# Design review: a minibinder against a bacterial DUF5615 protein

The target was a bacterial DUF5615 domain-containing protein, possibly a single domain of it. Its site combined an arginine-rich surface with a neighbouring patch of nonpolar and acidic side chains.

Target sequence: MKVLLDVGVSPRLRRPLREQLGVVAVESAELHNWGSLRDDELLAAAKRGGFTAFVTTDKRMAAEQPHAPVAIIAVDHGTRAGLVAGAAGIAEAIRSTRPGEHRLVPIARVRR

Starting binder, 63 residues in three helices: QISPPTQFLEFVDANGADDDLEEILHREFLRLGREGLSIEEILRRAMEVVRRYRAEHGIAPAQ

Predicted complex (target, then binder):
Amino acid sequence: MKVLLDVGVSPRLRRPLREQLGVVAVESAELHNWGSLRDDELLAAAKRGGFTAFVTTDKRMAAEQPHAPVAIIAVDHGTRAGLVAGAAGIAEAIRSTRPGEHRLVPIARVRR
Amino acid sequence: QISPPTQFLEFVDANGADDDLEEILHREFLRLGREGLSIEEILRRAMEVVRRYRAEHGIAPAQ
């Protein structure tokens, strides 16, 4: 299992997700230089790279890709602290969502 | 066979990076990649960053 984090998703989520999911590769799309790809091209590139799940703040992408080649996990809040605090919920969504499906994961606001 | 981002993250894991060091290395990977350095050159520079970070934070070498 390989998980791809969209450019807008903090890379600080990588370690908490790996801790929740066990031995799993978690990689930022930023390191792959995929930030300029169209949505369909991005998801195809993710599939070719062996990714099975894609985490994004873009809820529209999740709704607009009903047959995506990877599972799409849309989070409703993209702050670093919120994502890290919500890592368990994101991990559960990753475990329960199949390619071609999508899930919206609510992220609690984290007070500063 | 293995893409440069995957090779880089394997390097990060092998060197026991904490979250702060990983963030430093992430930024360095992007900077050096934009300068056109090969993955081999990036990993050489990344190792120097790791050594410096460990020295500055009193962390024993992983080797």

Every structure and binding outcome here was predicted, and none was measured.

At the start, binder Asp13, Asp19, Asp20, Glu22 and Glu23 formed salt bridges with the target's Arg12, Arg14, Arg15, Arg18 and Arg80. Nearby, the target's Leu31 was surrounded by Pro5 and Leu9 from binder helix 1 and His26, Phe29 and Leu30 from helix 2. Each round mutated the best design so far.

## The Leu31 patch and the neighbouring arginines

Round 1 tried Pro5→Gln/Ala17→Asp/Asp19→Gln, and predicted affinity was far lower. Binder Pro5 had rested on target Leu31 and His32, while the Ala17 backbone and Asp19 side chain held target Arg15. The variant could not be placed reliably; losing a nonpolar contact and a salt bridge together may explain why.

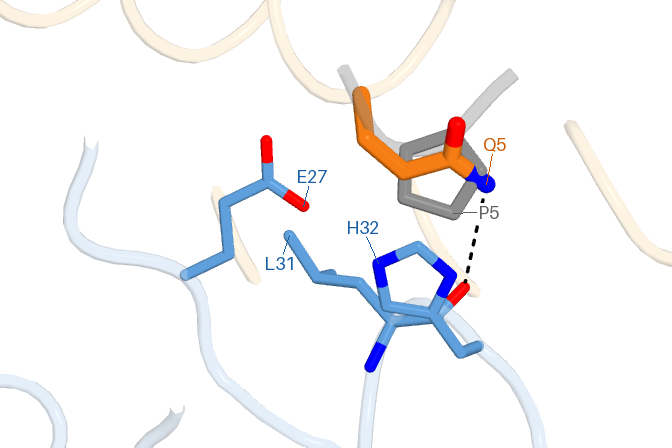
Pro5→Gln near target Glu27, Leu31 and His32, with the old side chain gray, the new one orange and target residues blue. In every panel, a dashed line is a polar contact in that particular model; the text follows the consensus of the predictions, so the two can differ.

Leu9→Ala/Arg27→Glu/Leu30→Lys brought a predicted loss in round 2, with no dependable pose. Binder Arg27 had made no steady contact, but both leucines had covered target Leu31. Shortening one and charging the other probably weakened that hydrophobic cover.

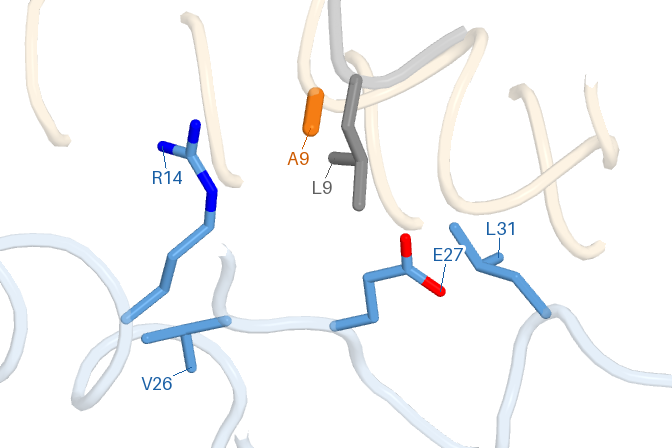
Leu9→Ala beside target Arg14, Glu27 and Leu31.

In round 3, Ser3→Pro/Pro5→Ala/Glu23→Asp gave higher predicted affinity and became the best design so far. Binder residue 3 still grazed target His32, Ala5 kept proline's contacts, and Asp23 still bridged target Arg12 and Arg80 while now also lying against Arg12. The shorter acid may have fitted more closely, though no mutation was tested alone.

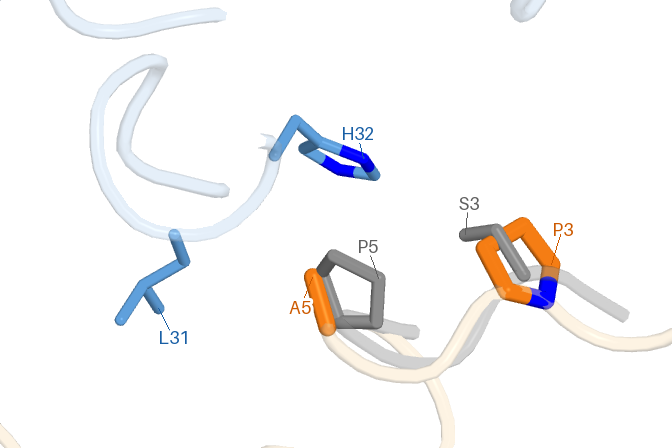
Pro5→Ala and Ser3→Pro near target Leu31 and His32.

Round 4, Asp20→Glu/Glu22→Gln/Val49→Ile, left predicted affinity about unchanged and was not kept. Binder Glu20 lost the salt bridge to target Arg12, and Gln22 traded bridges to target Arg14 and Arg15 for hydrogen bonds to Arg14 and the Pro11 backbone. These bonds may have compensated, along with new packing by binder Pro3 and Thr6. Binder residue 49 remained off the interface.

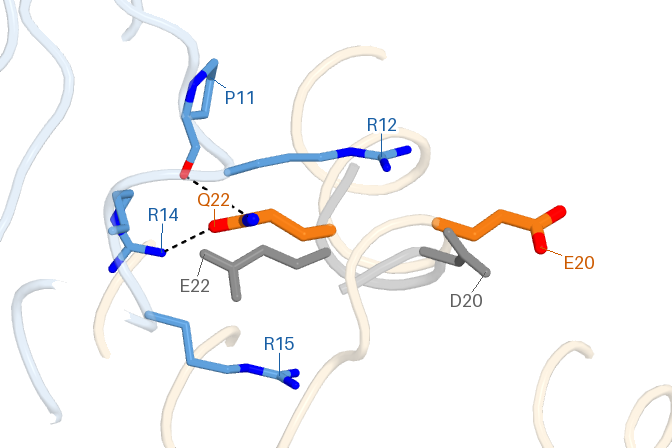
Glu22→Gln and Asp20→Glu among target Pro11, Arg12, Arg14 and Arg15.

A large predicted loss followed Pro3→Arg/Val12→Leu/Leu30→His in round 5. Binder Pro3 and Val12 had only brushed the target, whereas Leu30 had leaned on target Glu30 and Leu31. A more polar histidine there was a plausible cause, but no trustworthy pose emerged to support that.

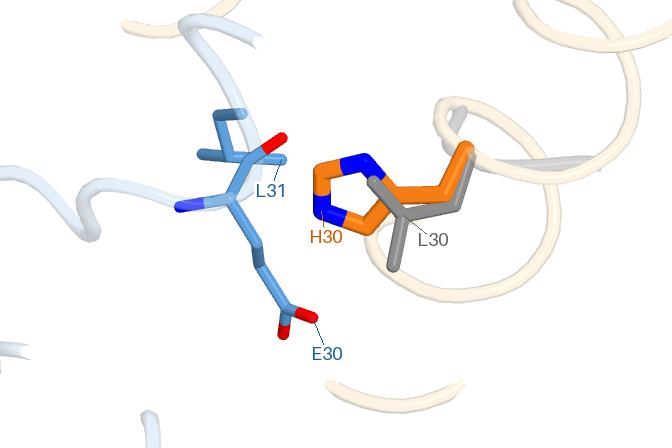
Leu30→His, overlaid on the earlier pose, near target Glu30 and Leu31.

With Leu9→Phe/Asp18→Asn/Asp23→Gln in round 6, predicted affinity was much lower and the placement uncertain. Binder Leu9 had fitted among target Arg14, Glu27 and Leu31, where a rigid ring might crowd. Binder Gln23 lacked the charge that had paired with target Arg12 and Arg80, while residue 18 had been peripheral.

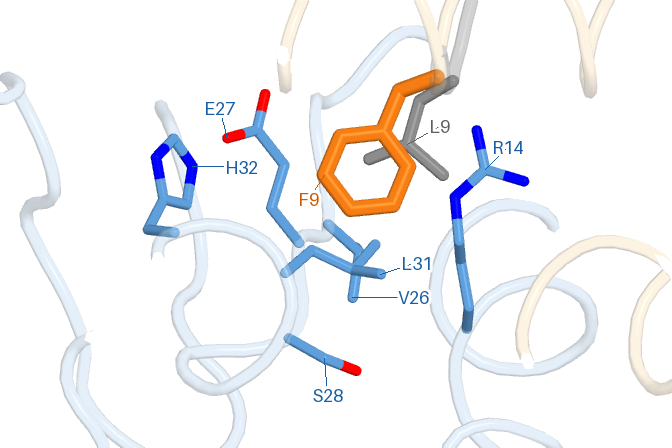
Leu9→Phe, overlaid on the earlier pose, near target Arg14, Glu27 and Leu31.

Round 7 introduced Asp19→Arg/Asp20→Phe/His26→Glu, at a large predicted loss. It removed two acids facing target Arg12 and Arg15 and put a positive charge in their place. Binder His26, which had hydrogen-bonded to target Glu30, became an acid itself. Repulsion at both spots could explain the lack of a convincing pose.

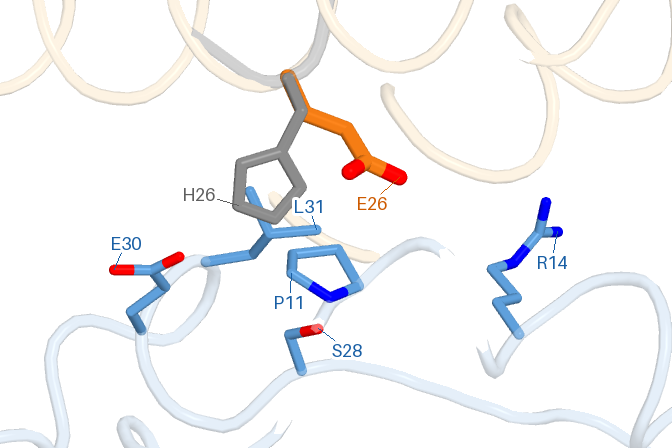
His26→Glu, overlaid on the earlier pose, near target Pro11, Glu30 and Leu31.

Ala5→Glu/Asp23→Glu/Phe29→Gln lowered predicted affinity sharply in round 8, leaving the pose unresolved. Glutamate at binder position 23 had already formed salt bridges in the starting design. Suspicion therefore fell on positions 5 and 29, where polar side chains replaced nonpolar contacts with target Leu31.

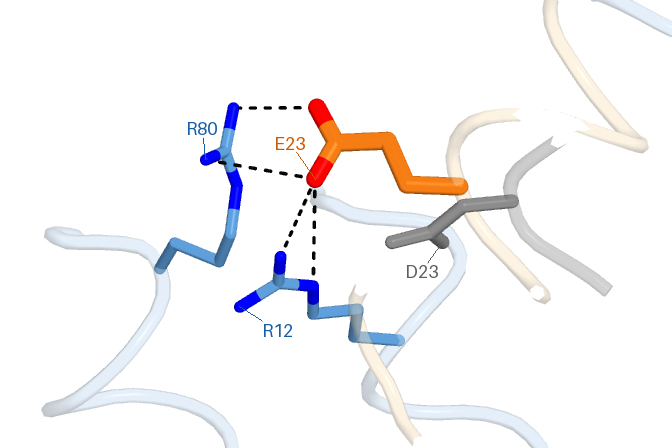
Asp23→Glu beside target Arg12 and Arg80.

## Helix 1 and the following loop

Round 9 combined Ala5→Tyr/Leu9→Lys/Glu22→Lys, and predicted affinity was far lower. Binder Leu9 had touched target Arg14, and Glu22 had paired with target Arg14 and Arg15, so both lysines were probably repelled. Tyrosine also added bulk beside target His32, though no reliable complex showed its effect.

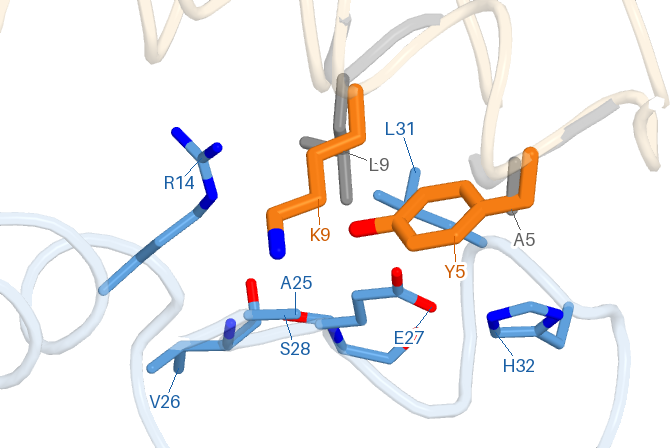
Ala5→Tyr and Leu9→Lys, overlaid on the earlier pose, near target Arg14, Leu31 and His32.

In round 10, Ala5→Leu/Thr6→Gly/Asp13→Glu produced a large predicted loss and no settled pose. Leucine may have crowded target Leu31 and His32, and glycine tends to loosen a helix. Binder Glu13 kept its charge, but the extra length could have misaligned the bridges to target Arg14 and Arg18.

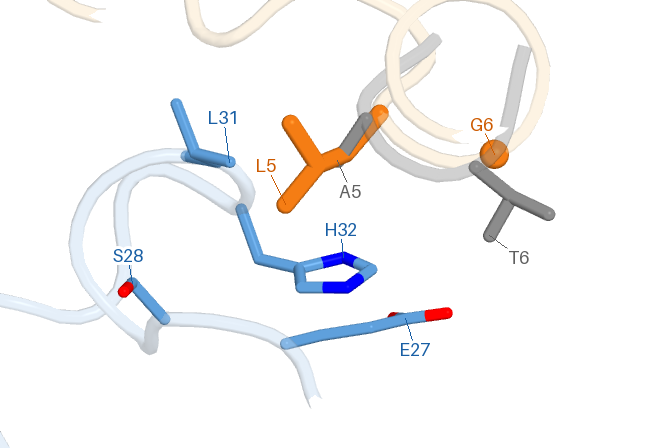
Ala5→Leu and Thr6→Gly, overlaid on the earlier pose, near target Glu27, Leu31 and His32.

After Leu9→Lys/Asp13→Met/Asp20→Asn in round 11, predicted affinity was much lower. The binder gave up acids that had paired with target Arg12, Arg14 and Arg18, and gained a lysine near Arg14. Poorer charge matching probably contributed to its uncertain placement.

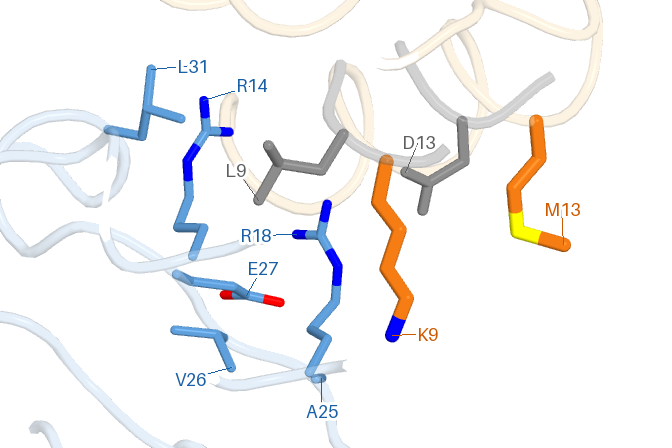
Leu9→Lys and Asp13→Met near target Arg14, Arg18 and Leu31.

Round 12 tested Ala5→Lys/Ala17→Glu/Glu22→Asp; the predicted loss was large, with no credible pose. Lysine brought length and charge to the target's Leu31 patch, and binder Asp22 may have fallen short of target Arg14 and Arg15. Binder Ala17 had bonded through its backbone, so an acidic side chain there offered no assured benefit.

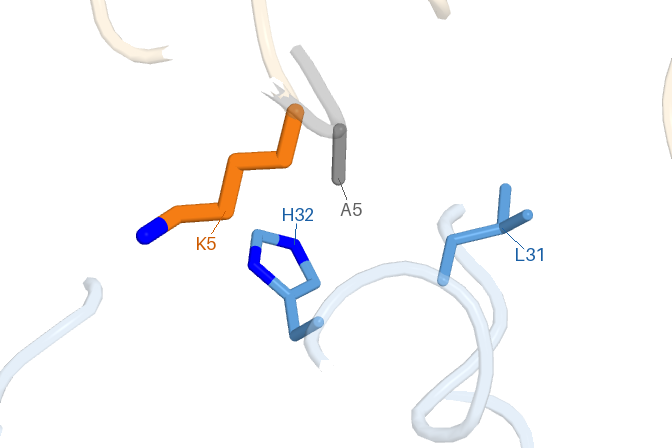
Ala5→Lys, overlaid on the earlier pose, near target Leu31 and His32.

## Helix 2 and its surroundings

Ala17→Gln/Asp20→His/Leu30→Phe gave far lower predicted affinity in round 13. Histidine removed an acid paired with target Arg12, phenylalanine may have fitted poorly against target Glu30 and Leu31, and glutamine could have disturbed the binder's loop. The pose was too uncertain to distinguish these possibilities.

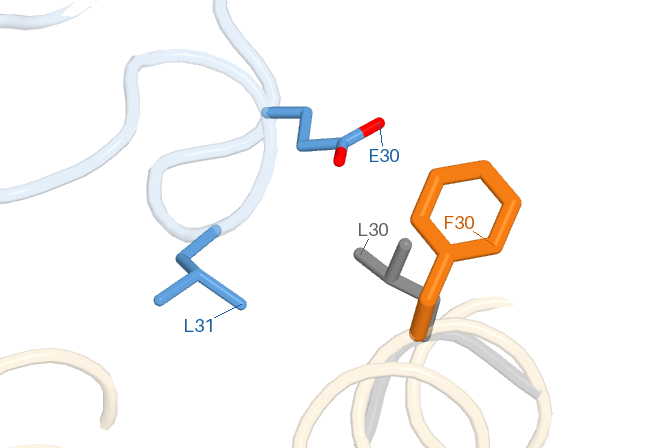
Leu30→Phe, overlaid on the earlier pose, near target Glu30 and Leu31.

Round 14, Gly33→Thr/Val50→Ala/Ala60→Pro, yielded a predicted gain, and all three mutations were carried forward. These binder positions, in helix 2, helix 3 and the tail, made no steady target contact before or after, so their own contacts did not explain it. Elsewhere, binder Pro3 settled against target His32 and binder Phe8 against target Leu31, possibly through a small shift in the fold.

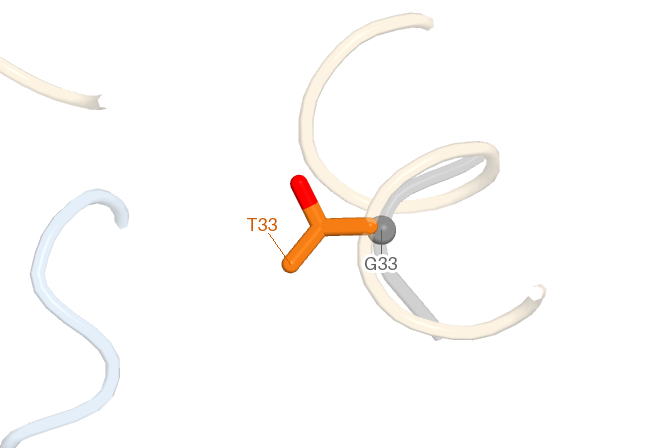
Gly33→Thr, with no target residue close enough to draw.

In round 15, Asp19→Glu/Asp23→Tyr/Leu30→Ile caused a large predicted loss. Binder Glu19 and Tyr23 still touched the target, but their positions no longer supplied salt bridges to its Arg15, Arg12 and Arg80. Hydrogen bonds from binder Thr6 and Ala17 vanished too, as did the Pro3 contact. Since binder Ile30 kept leucine's partners, the lost polar interactions seemed the likelier cause.

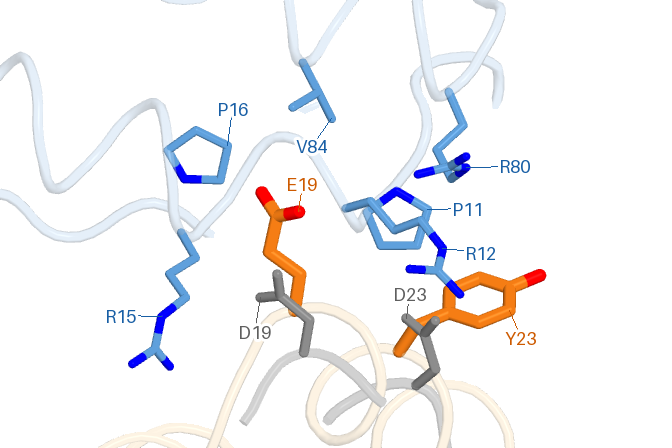
Asp19→Glu and Asp23→Tyr near target Pro11, Arg12, Arg15 and Arg80.

## Both helices around Leu31

Round 16 made Ala5→Ser/Leu9→Glu/Asp13→Glu, and predicted affinity was far lower. The binder adopted a different pose: its Ser5 hydrogen-bonded to target Glu30, its Glu9 moved to target Ser10 and Pro11, and its Glu13 only skimmed target Arg12 and Arg80. The cost of burying a charge in leucine's place may have driven the move.

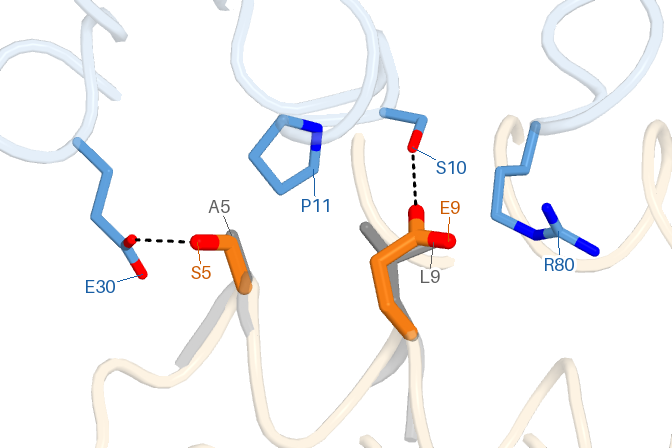
Leu9→Glu and Ala5→Ser near target Ser10, Pro11 and Glu30, with the old binder overlaid on the new pose.

With Phe11→Trp/Asp18→Asn/His26→Ile in round 17, predicted affinity was higher, and the mutations were kept. Binder Ile26 lost histidine's hydrogen bond to target Glu30 but stayed against target Pro11 and Leu31, nonpolar partners that may suit it better. Binder Thr6 and Asp13 gained packing on target Glu27 and Arg18, respectively. Binder Trp11 made no steady contact and Asn18 remained marginal, though either could have helped indirectly.

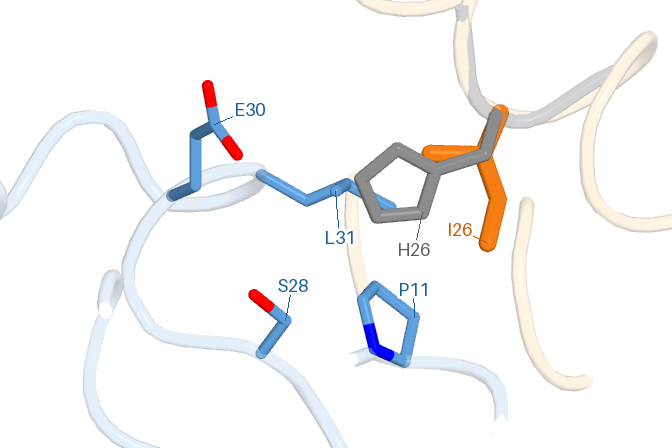
His26→Ile near target Pro11, Glu30 and Leu31.

## The whole interface

The best design overall came from round 17 and also carried the mutations of rounds 3 and 14. Its interface was modelled with confidence, and its predicted affinity was far higher than the starting binder's.

Final sequence: QIPPATQFLEWVDANGANDDLEDILIREFLRLTREGLSIEEILRRAMEVARRYRAEHGIPPAQ

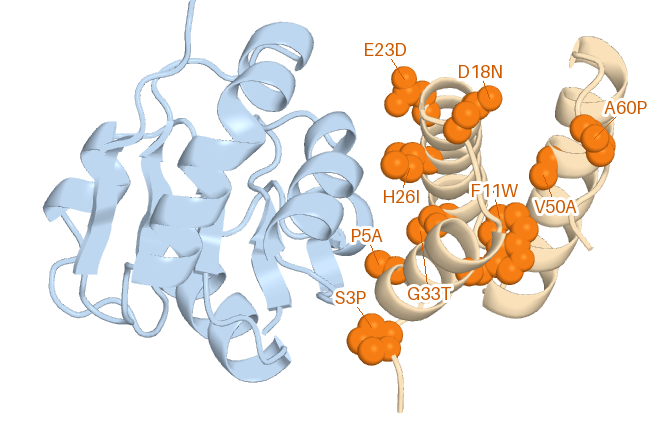
The final complex, with the target pale blue, the binder pale orange and side chains that differ from the start as orange spheres.

The predictions favored acids facing the target's arginines: binder Asp13 for Arg14 and Arg18, Asp19 for Arg15, Asp20 for Arg12, Glu22 for Arg14 and Arg15, and Asp23 for Arg12 and Arg80. Not every bridge was essential, since binder Glu20 and Gln22 were tolerated together. Binder Thr6 and the Ala17 backbone added hydrogen bonds to target Glu27 and Arg15.

Around target Leu31, Pro11 and His32, they favored a nonpolar binder surface: compact Pro3 and Ala5, aliphatic Leu9, Ile26 and Leu30, and aromatic Phe8 and Phe29.

Because mutations always came in groups, lessons about single positions remain inferences. The predictions argued against positive charges facing the arginines, removing several acids at once, long side chains at binder position 5, glutamate at 13 or 19, and polar or charged replacements at 9, 29 and 30.